Designing a minibinder against an FMN-binding protein

The surface our binder covers belongs to an FMN-binding protein from the FCB group. It is a patch of strands and loops bordered by helices, where exposed hydrophobic side chains lie among asparagines and many lysines. The binder, 83 residues long, lays its third helix across this patch, with neighbouring helices and loops reaching the edges.

Here is the target, possibly one domain of the full protein: MISSIMGGIKEDAENMIISEFGNESTLSFTKYILPSTIKSPIERKVKQHFNLPFVYIWVVSQNDTVSGFAILDNVKGKSMPITFIGMYNNKGAIIKTAVVKYREAIGGEVGQPSWQKQFIGKSKSSAFTDVDAISGATISVHAVTKGIHKLTILLDIIKSDLTTNE

And here is the starting binder: NDEEDIEILRDPEKAYKLYKKLVKAHKERTKGSDEYDEDDLDSDVSIMNRILSYAIYMFGVGDPLTEDDKKEIAKLIRKARAL

The predicted pose of the binder on its target:
């Protein structure tokens, strides 16, 4: 019962990463603490606070070379957290996004691949203000869109540090 | 005390009971209003969401939590109990 809202998040996220990057991929998992000097400018630009003072990051390598990144975070939906993941190539462009866990009765349509695919190819320089509306899911659409935008800017700021310290 | 509050989150049954209690109290204070302020970190909904997020990560990610995490959780629970 409790596991339906709390369990399996890391496993599900890693399965999604491997599905996108390939079975031969090596994942390096870390808890990234958000310094205020990074966090605050992002929050002002996107107009959404980070839910907690950290995110989880995977550095994805293939043949001993970093091929991309994944970042897992929560955003507040109407009342419950939405757990989502952004996956990026090594240049910081989105290659896939997904909802890992949705916990409310209404608004789960944000997890549909047909809606999520509109983020593919976006980077820190892209507009995030023109995504499709979903009738009956306005709060979730705004929350997830801003969430993906925050992670995309964050990755651009930190990705060289992640690859340099590999 | 703070240590006892943190230990509630380590037990998934107790963590879910705390979350349900906070949601019920919130609904009673707001009379069912879905009022939301994204810029207000101390809003009832934000506090409940952040507490649950820590529990989600403990069980769903297996995060052992740092001392800084524990301090933040204790602060959030104290705020929640005051609601």
């Amino acid at each position: 019962m409790i596991s339906s809202i709390m369990g399996g998040i890391k496993e599900d996220a890693e399965n999604m990463i491997i599905s996108e990057f390939g079975n031969e991929s090596t994942l390096s998992f870390t808890k990234y603490i958000l310094p205020s000097t990074i966090k605050s400018p992002i929050e002002r630009k996107v107009k959404q606070h980070f839910n907690l003072p950290f995110v989880y990051i995977w550095v994805v390598s293939q043949n001993d070379t970093v091929s991309g990144f994944a970042i897992l975070d929560n955003v507040k939906g109407k009342s419950m957290p939405i757990t989502f993941i952004g996956m990026y190539n090594n240049k910081g462009a989105i290659i896939k996004t997904a909802v890992v866990k949705y916990r409310e009765a209404i608004g789960g349509e944000v997890g549909q691949p047909s809606w999520q695919k509109q983020f593919i190819g976006k980077s820190k320089s892209s507009a995030f203000t023109d995504v499709d509306a979903i009738s009956g899911a306005t709060i979730s659409v705004h929350a997830v869109t801003k969430g993906i935008h925050k992670l995309t800017i964050l990755l651009d700021i930190i990705k060289s540090d992640l690859t340099t310290n590999e | 005390n703070d240590e006892e509050d943190i230990e509630i989150l380590r037990d998934p049954e107790k963590a879910y009971k705390l979350y349900k209690k906070l949601v019920k109290a919130h609904k009673e204070r707001t009379k069912g209003s879905d009022e939301y302020d994204e810029d207000d970190l101390d809003s009832d909904v934000s506090i409940m969401n952040r507490i649950l997020s820590y529990a989600i990560y403990m069980f769903g990610v297996g995060d052992p939590l740092t001392e800084d995490d524990k301090k933040e959780i204790a602060k959030l629970i104290r705020k929640a109990r005051a609601l």

All the structures and binding effects we discuss are computed by a model, not measured at the bench. Each round makes one or more swaps in the current lead and is compared with it.

We begin with R50→K + Y57→H + D63→S, and the modelled interface deteriorates. Binder position 50 loses its contact with the target's L52. Histidine at 57 still meets the target's F54 and Y56 but lets go of L52 and N74, while serine at 63 gives up a salt bridge to the target's K31. Any of these losses could matter, and the starting design remains the lead.

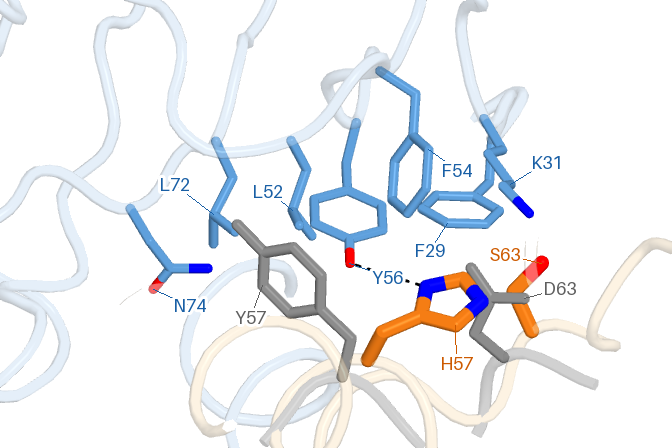
Y57→H and D63→S near target K31, L52, F54, Y56 and N74, with old side chains gray, new ones orange and target residues blue. In every panel, a dashed line is a polar contact in that particular model; the description keeps to bonds found in a majority of the models.

Y36→I is predicted to be neutral. The tyrosine, in a binder loop, rests against the target's K76, whereas isoleucine finds no lasting partner. The salt bridge from binder E38 to target K146 also goes, so this edge seems to tolerate some loosening. The swap is not kept.

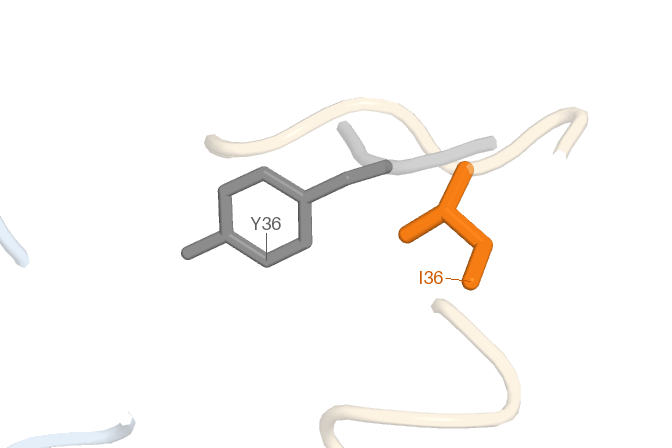
Y36→I, with the old binder laid onto the new pose and no target residue close enough to draw.

Next comes I56→D, which is expected to enhance affinity. In the third helix, isoleucine lies against the target's P81 and R103. Aspartate instead forms a salt bridge with R103, hydrogen-bonds to N74 and touches I9. A carboxylate plausibly suits an arginine neighbour better than a hydrocarbon does. Farther away, the binder's H26 gains hydrogen bonds to the target's S79. This design becomes the current lead.

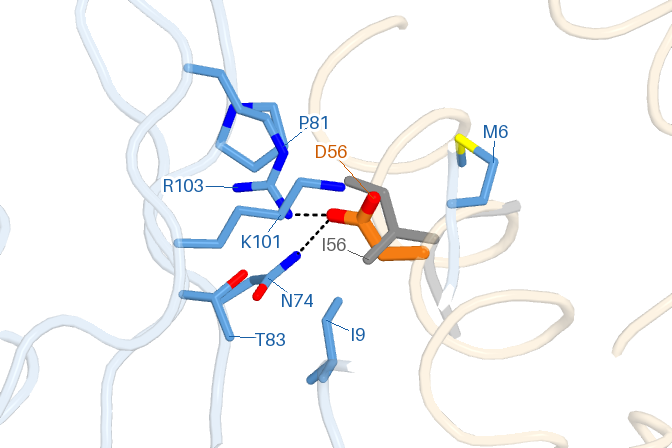
I56→D among target I9, N74, P81 and R103.

A55→V, right next door, is predicted to destabilize the complex severely. The alanine only grazes the target's M6, and with valine the model cannot place the binder reliably. That faint contact explains little; perhaps a branched side chain crowds the binder's own packing or suits the helix poorly. We keep alanine.

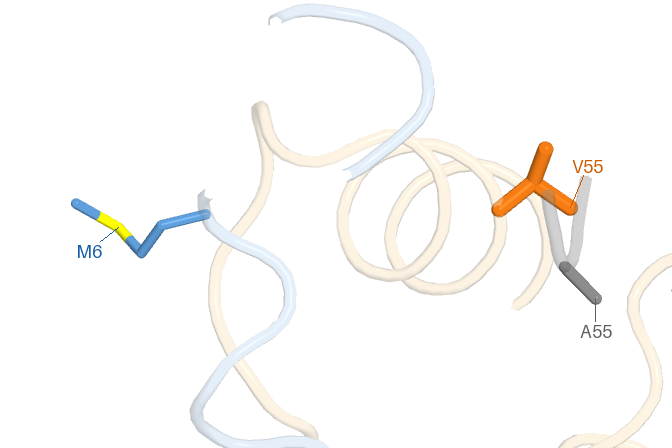
A55→V beside target M6.

With T30→I, predicted affinity is essentially unchanged. This threonine in the second helix has no regular target partner, and isoleucine just brushes the target's S79. Binder H26 and K27 gain contact with the target's M80, while H26 loses a hydrogen bond to S79, possibly an even trade. The lead stays.

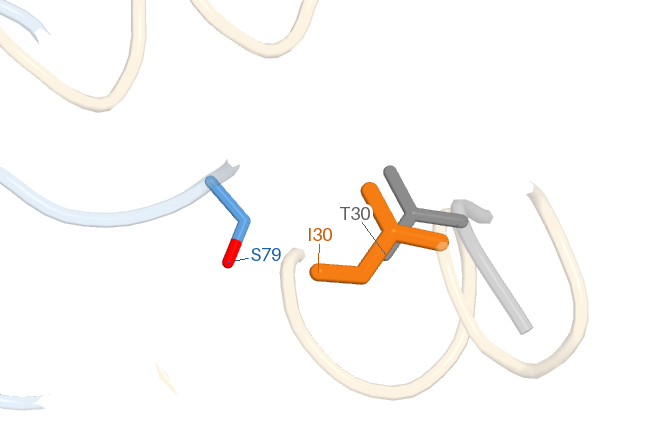
T30→I near target S79.

L41→E is predicted to be neutral. Leucine and glutamate both lean on the target's H49 from the binder's loop, which suggests that this contact does not need a hydrophobic residue. We retain leucine.

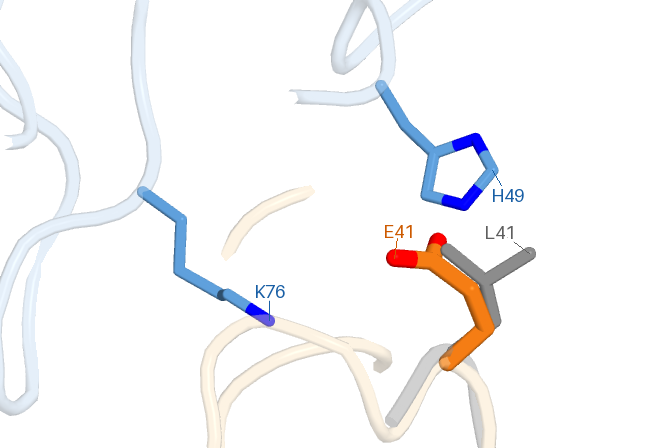
L41→E with target H49 and K76.

E38→R + Y54→Q + Y57→L is expected to reduce affinity sharply, and no dependable pose emerges. In the lead, binder E38 pairs with target K146, and both tyrosines cover the target's L52 and F54. The swaps put a positive charge near a lysine and remove both rings from a hydrophobic patch. We cannot separate their effects, and none is kept.

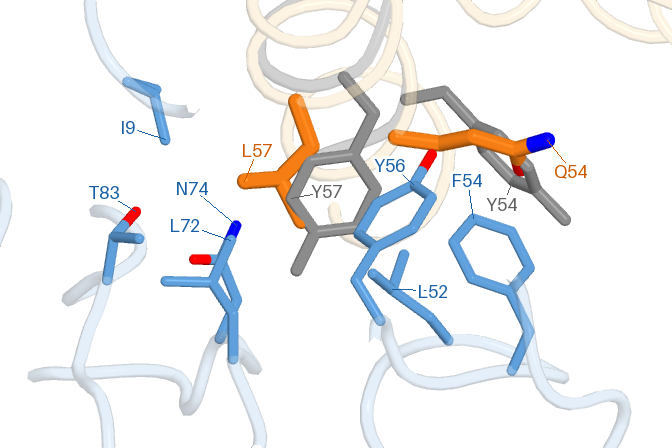
Y54→Q and Y57→L facing target L52, F54, Y56 and N74.

P12→T + Y36→L + Y57→R is predicted to be strongly deleterious, again leaving the binder's placement uncertain. Binder P12 hardly reaches the target's I2, while Y36 in this lead contacts target K76 through K78 and I139. Arginine at 57 would bring charge onto the hydrophobic patch, near the target's K31. That is a plausible cause, though not an isolated one, and the lead is unchanged.

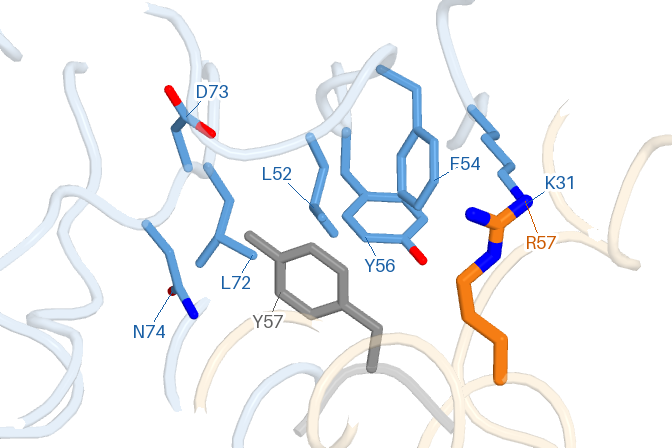
Y57→R laid onto the earlier design's pose, with target K31, L52, F54, Y56 and N74.

With V45→Y, the modelled interface deteriorates. Valine in the third helix fits against the target's K76 and S79. Tyrosine keeps only S79, and the binder's H26 loses its hydrogen bonds to that serine. The ring may be too bulky to sit beside this target loop, so valine stays.

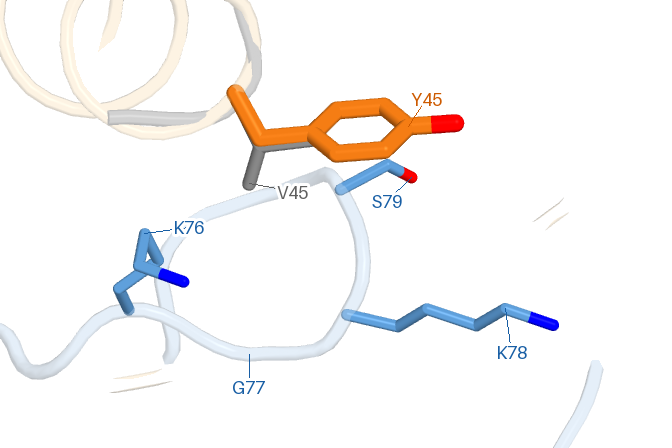
V45→Y along the target loop from K76 to S79.

E38→R + R50→A + F59→L is predicted to destabilize the complex greatly, with no trustworthy pose. The original residues engage the target's K146, its N51 and L52, and its I2 and M6, respectively. This is the second large setback involving arginine at 38, which hints at charge repulsion, but shortening the other side chains could matter as much. We discard all three swaps.

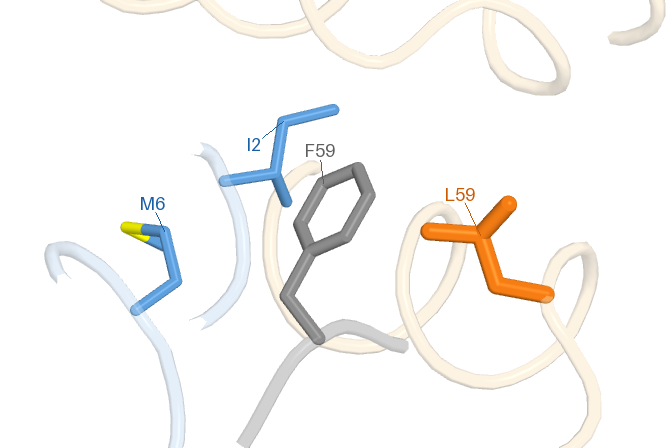
F59→L laid onto the earlier design's pose, beside target I2 and M6.

For Y57→M, expected affinity holds about level. Methionine preserves the contacts with the target's L52, F54 and Y56, although it loses those with N74, including the backbone hydrogen bond. A long, flexible hydrophobic side chain can apparently stand in for the ring, so covering the patch may matter more than that bond. Tyrosine remains in the lead.

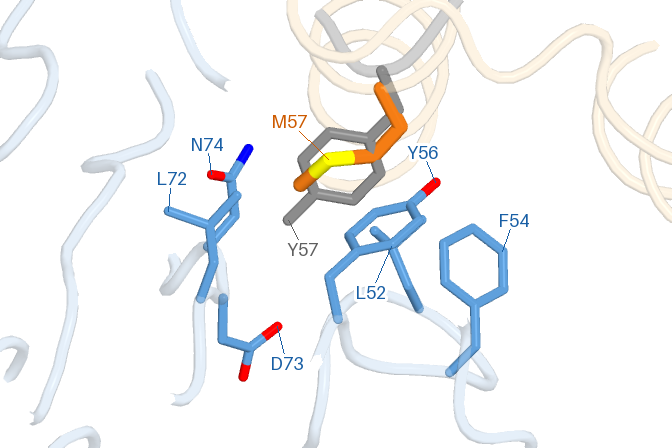
Y57→M against target L52, F54, Y56 and N74.

R50→D is expected to reduce affinity. Arginine lies along the target's N51 and L52. Aspartate keeps N51 and gains a salt bridge to the target's K76, but it loses L52, and binder Y36 and D37 lose contacts with K76. The new charge pair may simply be too little compensation for the surrounding fit. We keep arginine.

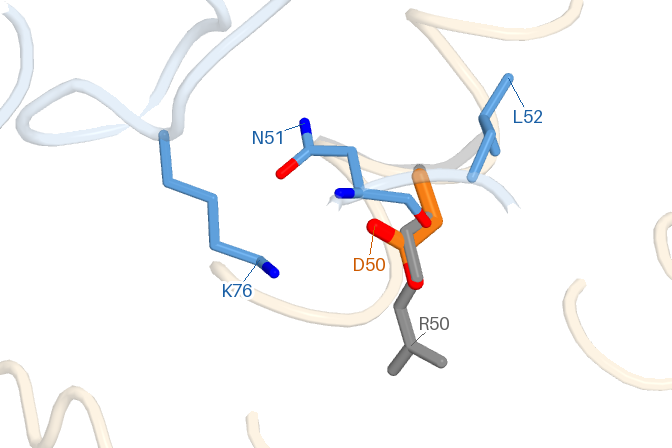
R50→D with target N51, L52 and K76.

D69→N is predicted to be highly deleterious. Aspartate in the binder's fourth helix makes a salt bridge with the target's K31, whereas asparagine scarcely reaches that lysine. Some distant contacts slip as well. Because the two side chains are nearly the same size, the missing negative charge is the likely cause. The swap is dropped.

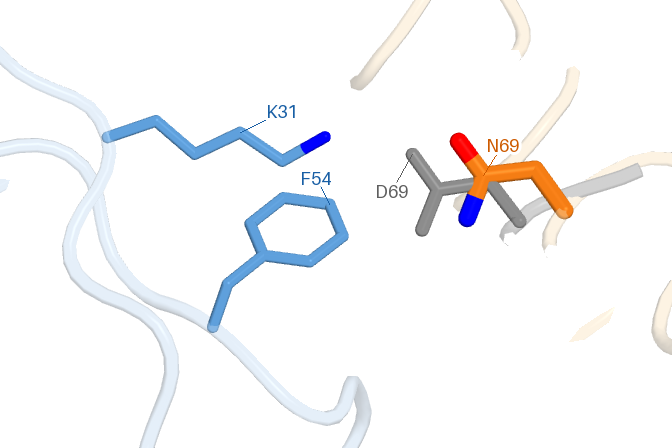
D69→N near target K31 and F54.

Y54→D is expected to reduce affinity drastically, and the model settles on no convincing arrangement. The binder's tyrosine covers the target's L52 and F54. A short, charged aspartate would leave them poorly covered and be costly to bury. As a lone swap, this is good evidence that the position favors a large, less polar side chain, and tyrosine stays.

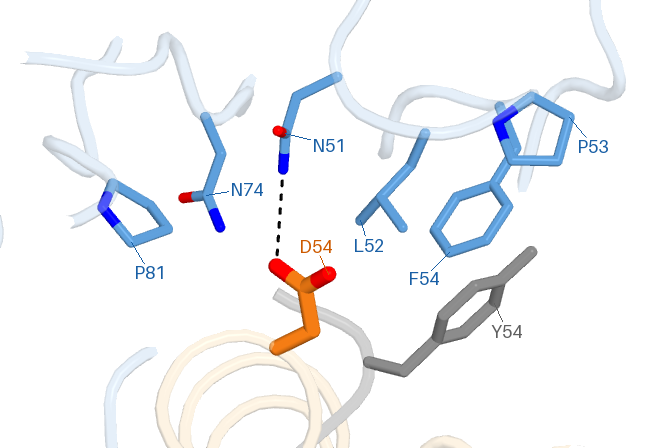
Y54→D facing target N51, L52, P53 and F54.

With Y16→R + H26→Y + D69→E, the modelled interface improves. Arginine at 16 gives up the tyrosine's contacts with the target's I2 and M6. Tyrosine at 26 keeps a hydrogen bond to the backbone of target S79 and rests against that residue. Glutamate at 69 preserves the salt bridge to target K31 and, being longer, also reaches target F54. No single swap can take the credit, and all three enter the current lead.

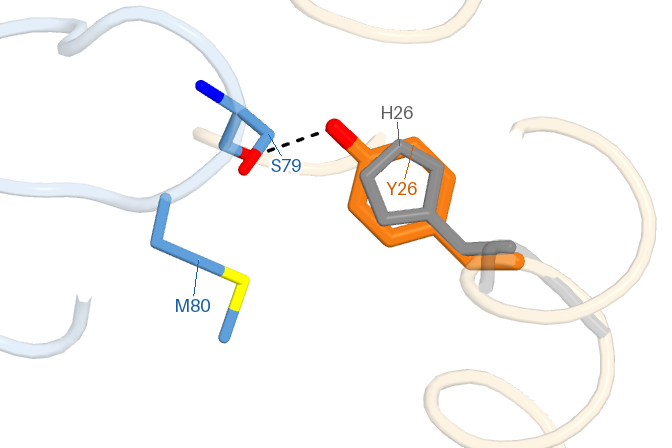
H26→Y beside target S79 and M80.

D37→S + L41→E + G60→E is predicted to be neutral. Serine at 37 keeps the backbone hydrogen bond to the target's K76, and glutamate at 41 adds a hydrogen bond to its H49. Glutamate at 60 retains glycine's backbone bonds to target I9 and K10 and adds a salt bridge to K101, while binder D56 loses its bond to target N74. The added contacts bring no net predicted gain, so the lead stands.

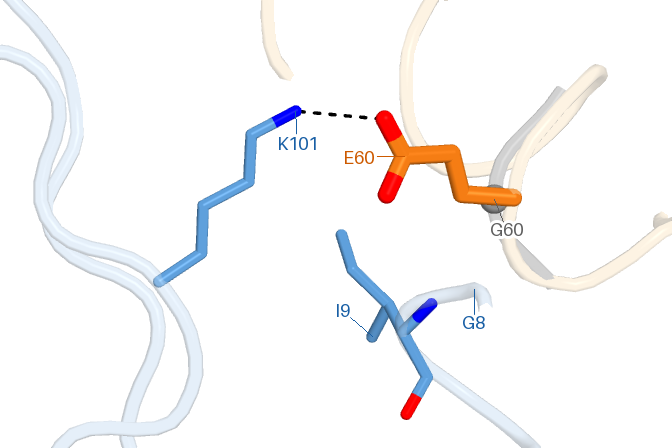
G60→E with target G8, I9 and K101.

L52→V leaves expected affinity much the same. From the third helix, both leucine and valine touch the target's M80 and P81, so the smaller hydrophobic residue appears sufficient. Binder N49 gains a hydrogen bond to the backbone of target G77, while D56 loses its bond to target N74. Leucine is retained.

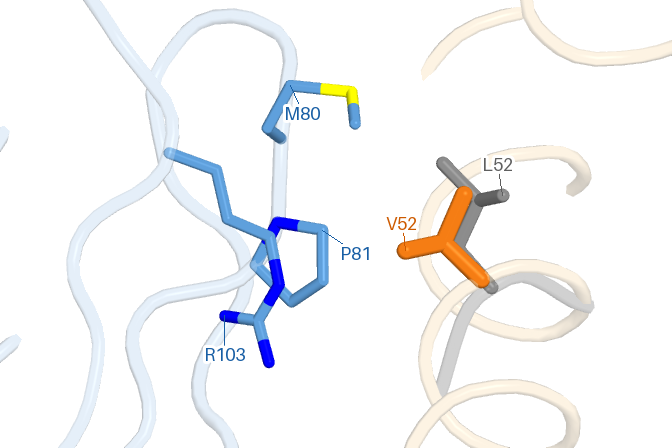
L52→V with target M80, P81 and R103.

E38→D is predicted to be neutral. The shorter acid still forms the salt bridge with the target's K146. Its backbone hydrogen bond to target K76 disappears, but the binder's Y36 picks one up. This loop seems able to accommodate either acid, and we keep glutamate.

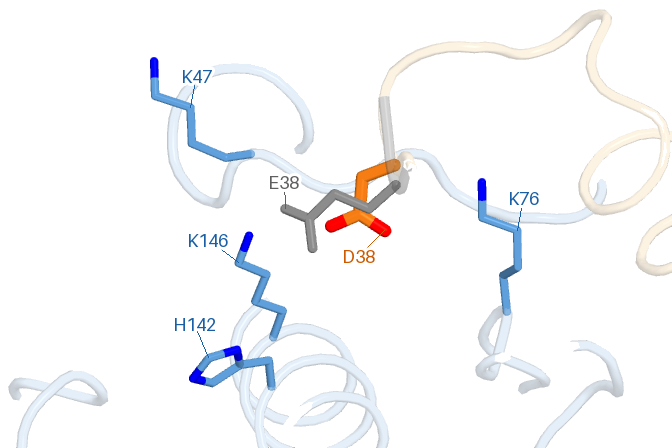
E38→D among target K47, K76, H142 and K146.

The best design overall therefore carries Y16→R + H26→Y + I56→D + D69→E. It is predicted to bind far better than the starting design, and its interface is modelled with confidence.

Its sequence is: NDEEDIEILRDPEKARKLYKKLVKAYKERTKGSDEYDEDDLDSDVSIMNRILSYADYMFGVGDPLTEDEKKEIAKLIRKARAL

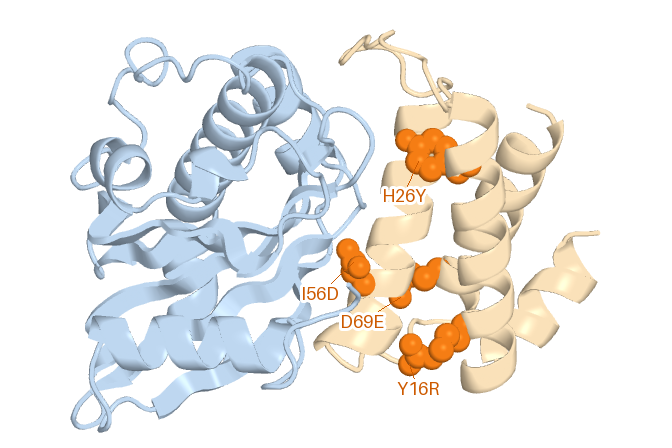
The whole final complex, with the target pale blue, the binder pale orange and side chains that differ from the start shown as orange spheres.

So what does this target want? The predictions favor a hydrophobic centre with acids placed beside particular basic residues. Binder positions 54 and 57 cover the target's L52 and F54, with tyrosine at 54 and either tyrosine or methionine at 57. Leucine or valine at 52 serves the target's M80 and P81. Aspartate at 56, facing target R103, is the one predicted gain traced to a single swap, and an acid at 69 facing target K31 looks especially important. The best design also pairs D63 with target K31, an acid at 38 with K146, and Y26 with S79, although their individual contributions are not established.

The predictions argue against aspartate at binder position 50 or 54, losing the charge at 69, and enlarging V45 to tyrosine or A55 to valine. Arginine at 38 or 57 is suspect, though only from combined swaps. Positions 30, 36 and 41 look more forgiving. Even on this lysine-rich surface, an extra salt bridge does not guarantee a predicted gain, and the favored acids are those that meet their partners while leaving the central packing intact.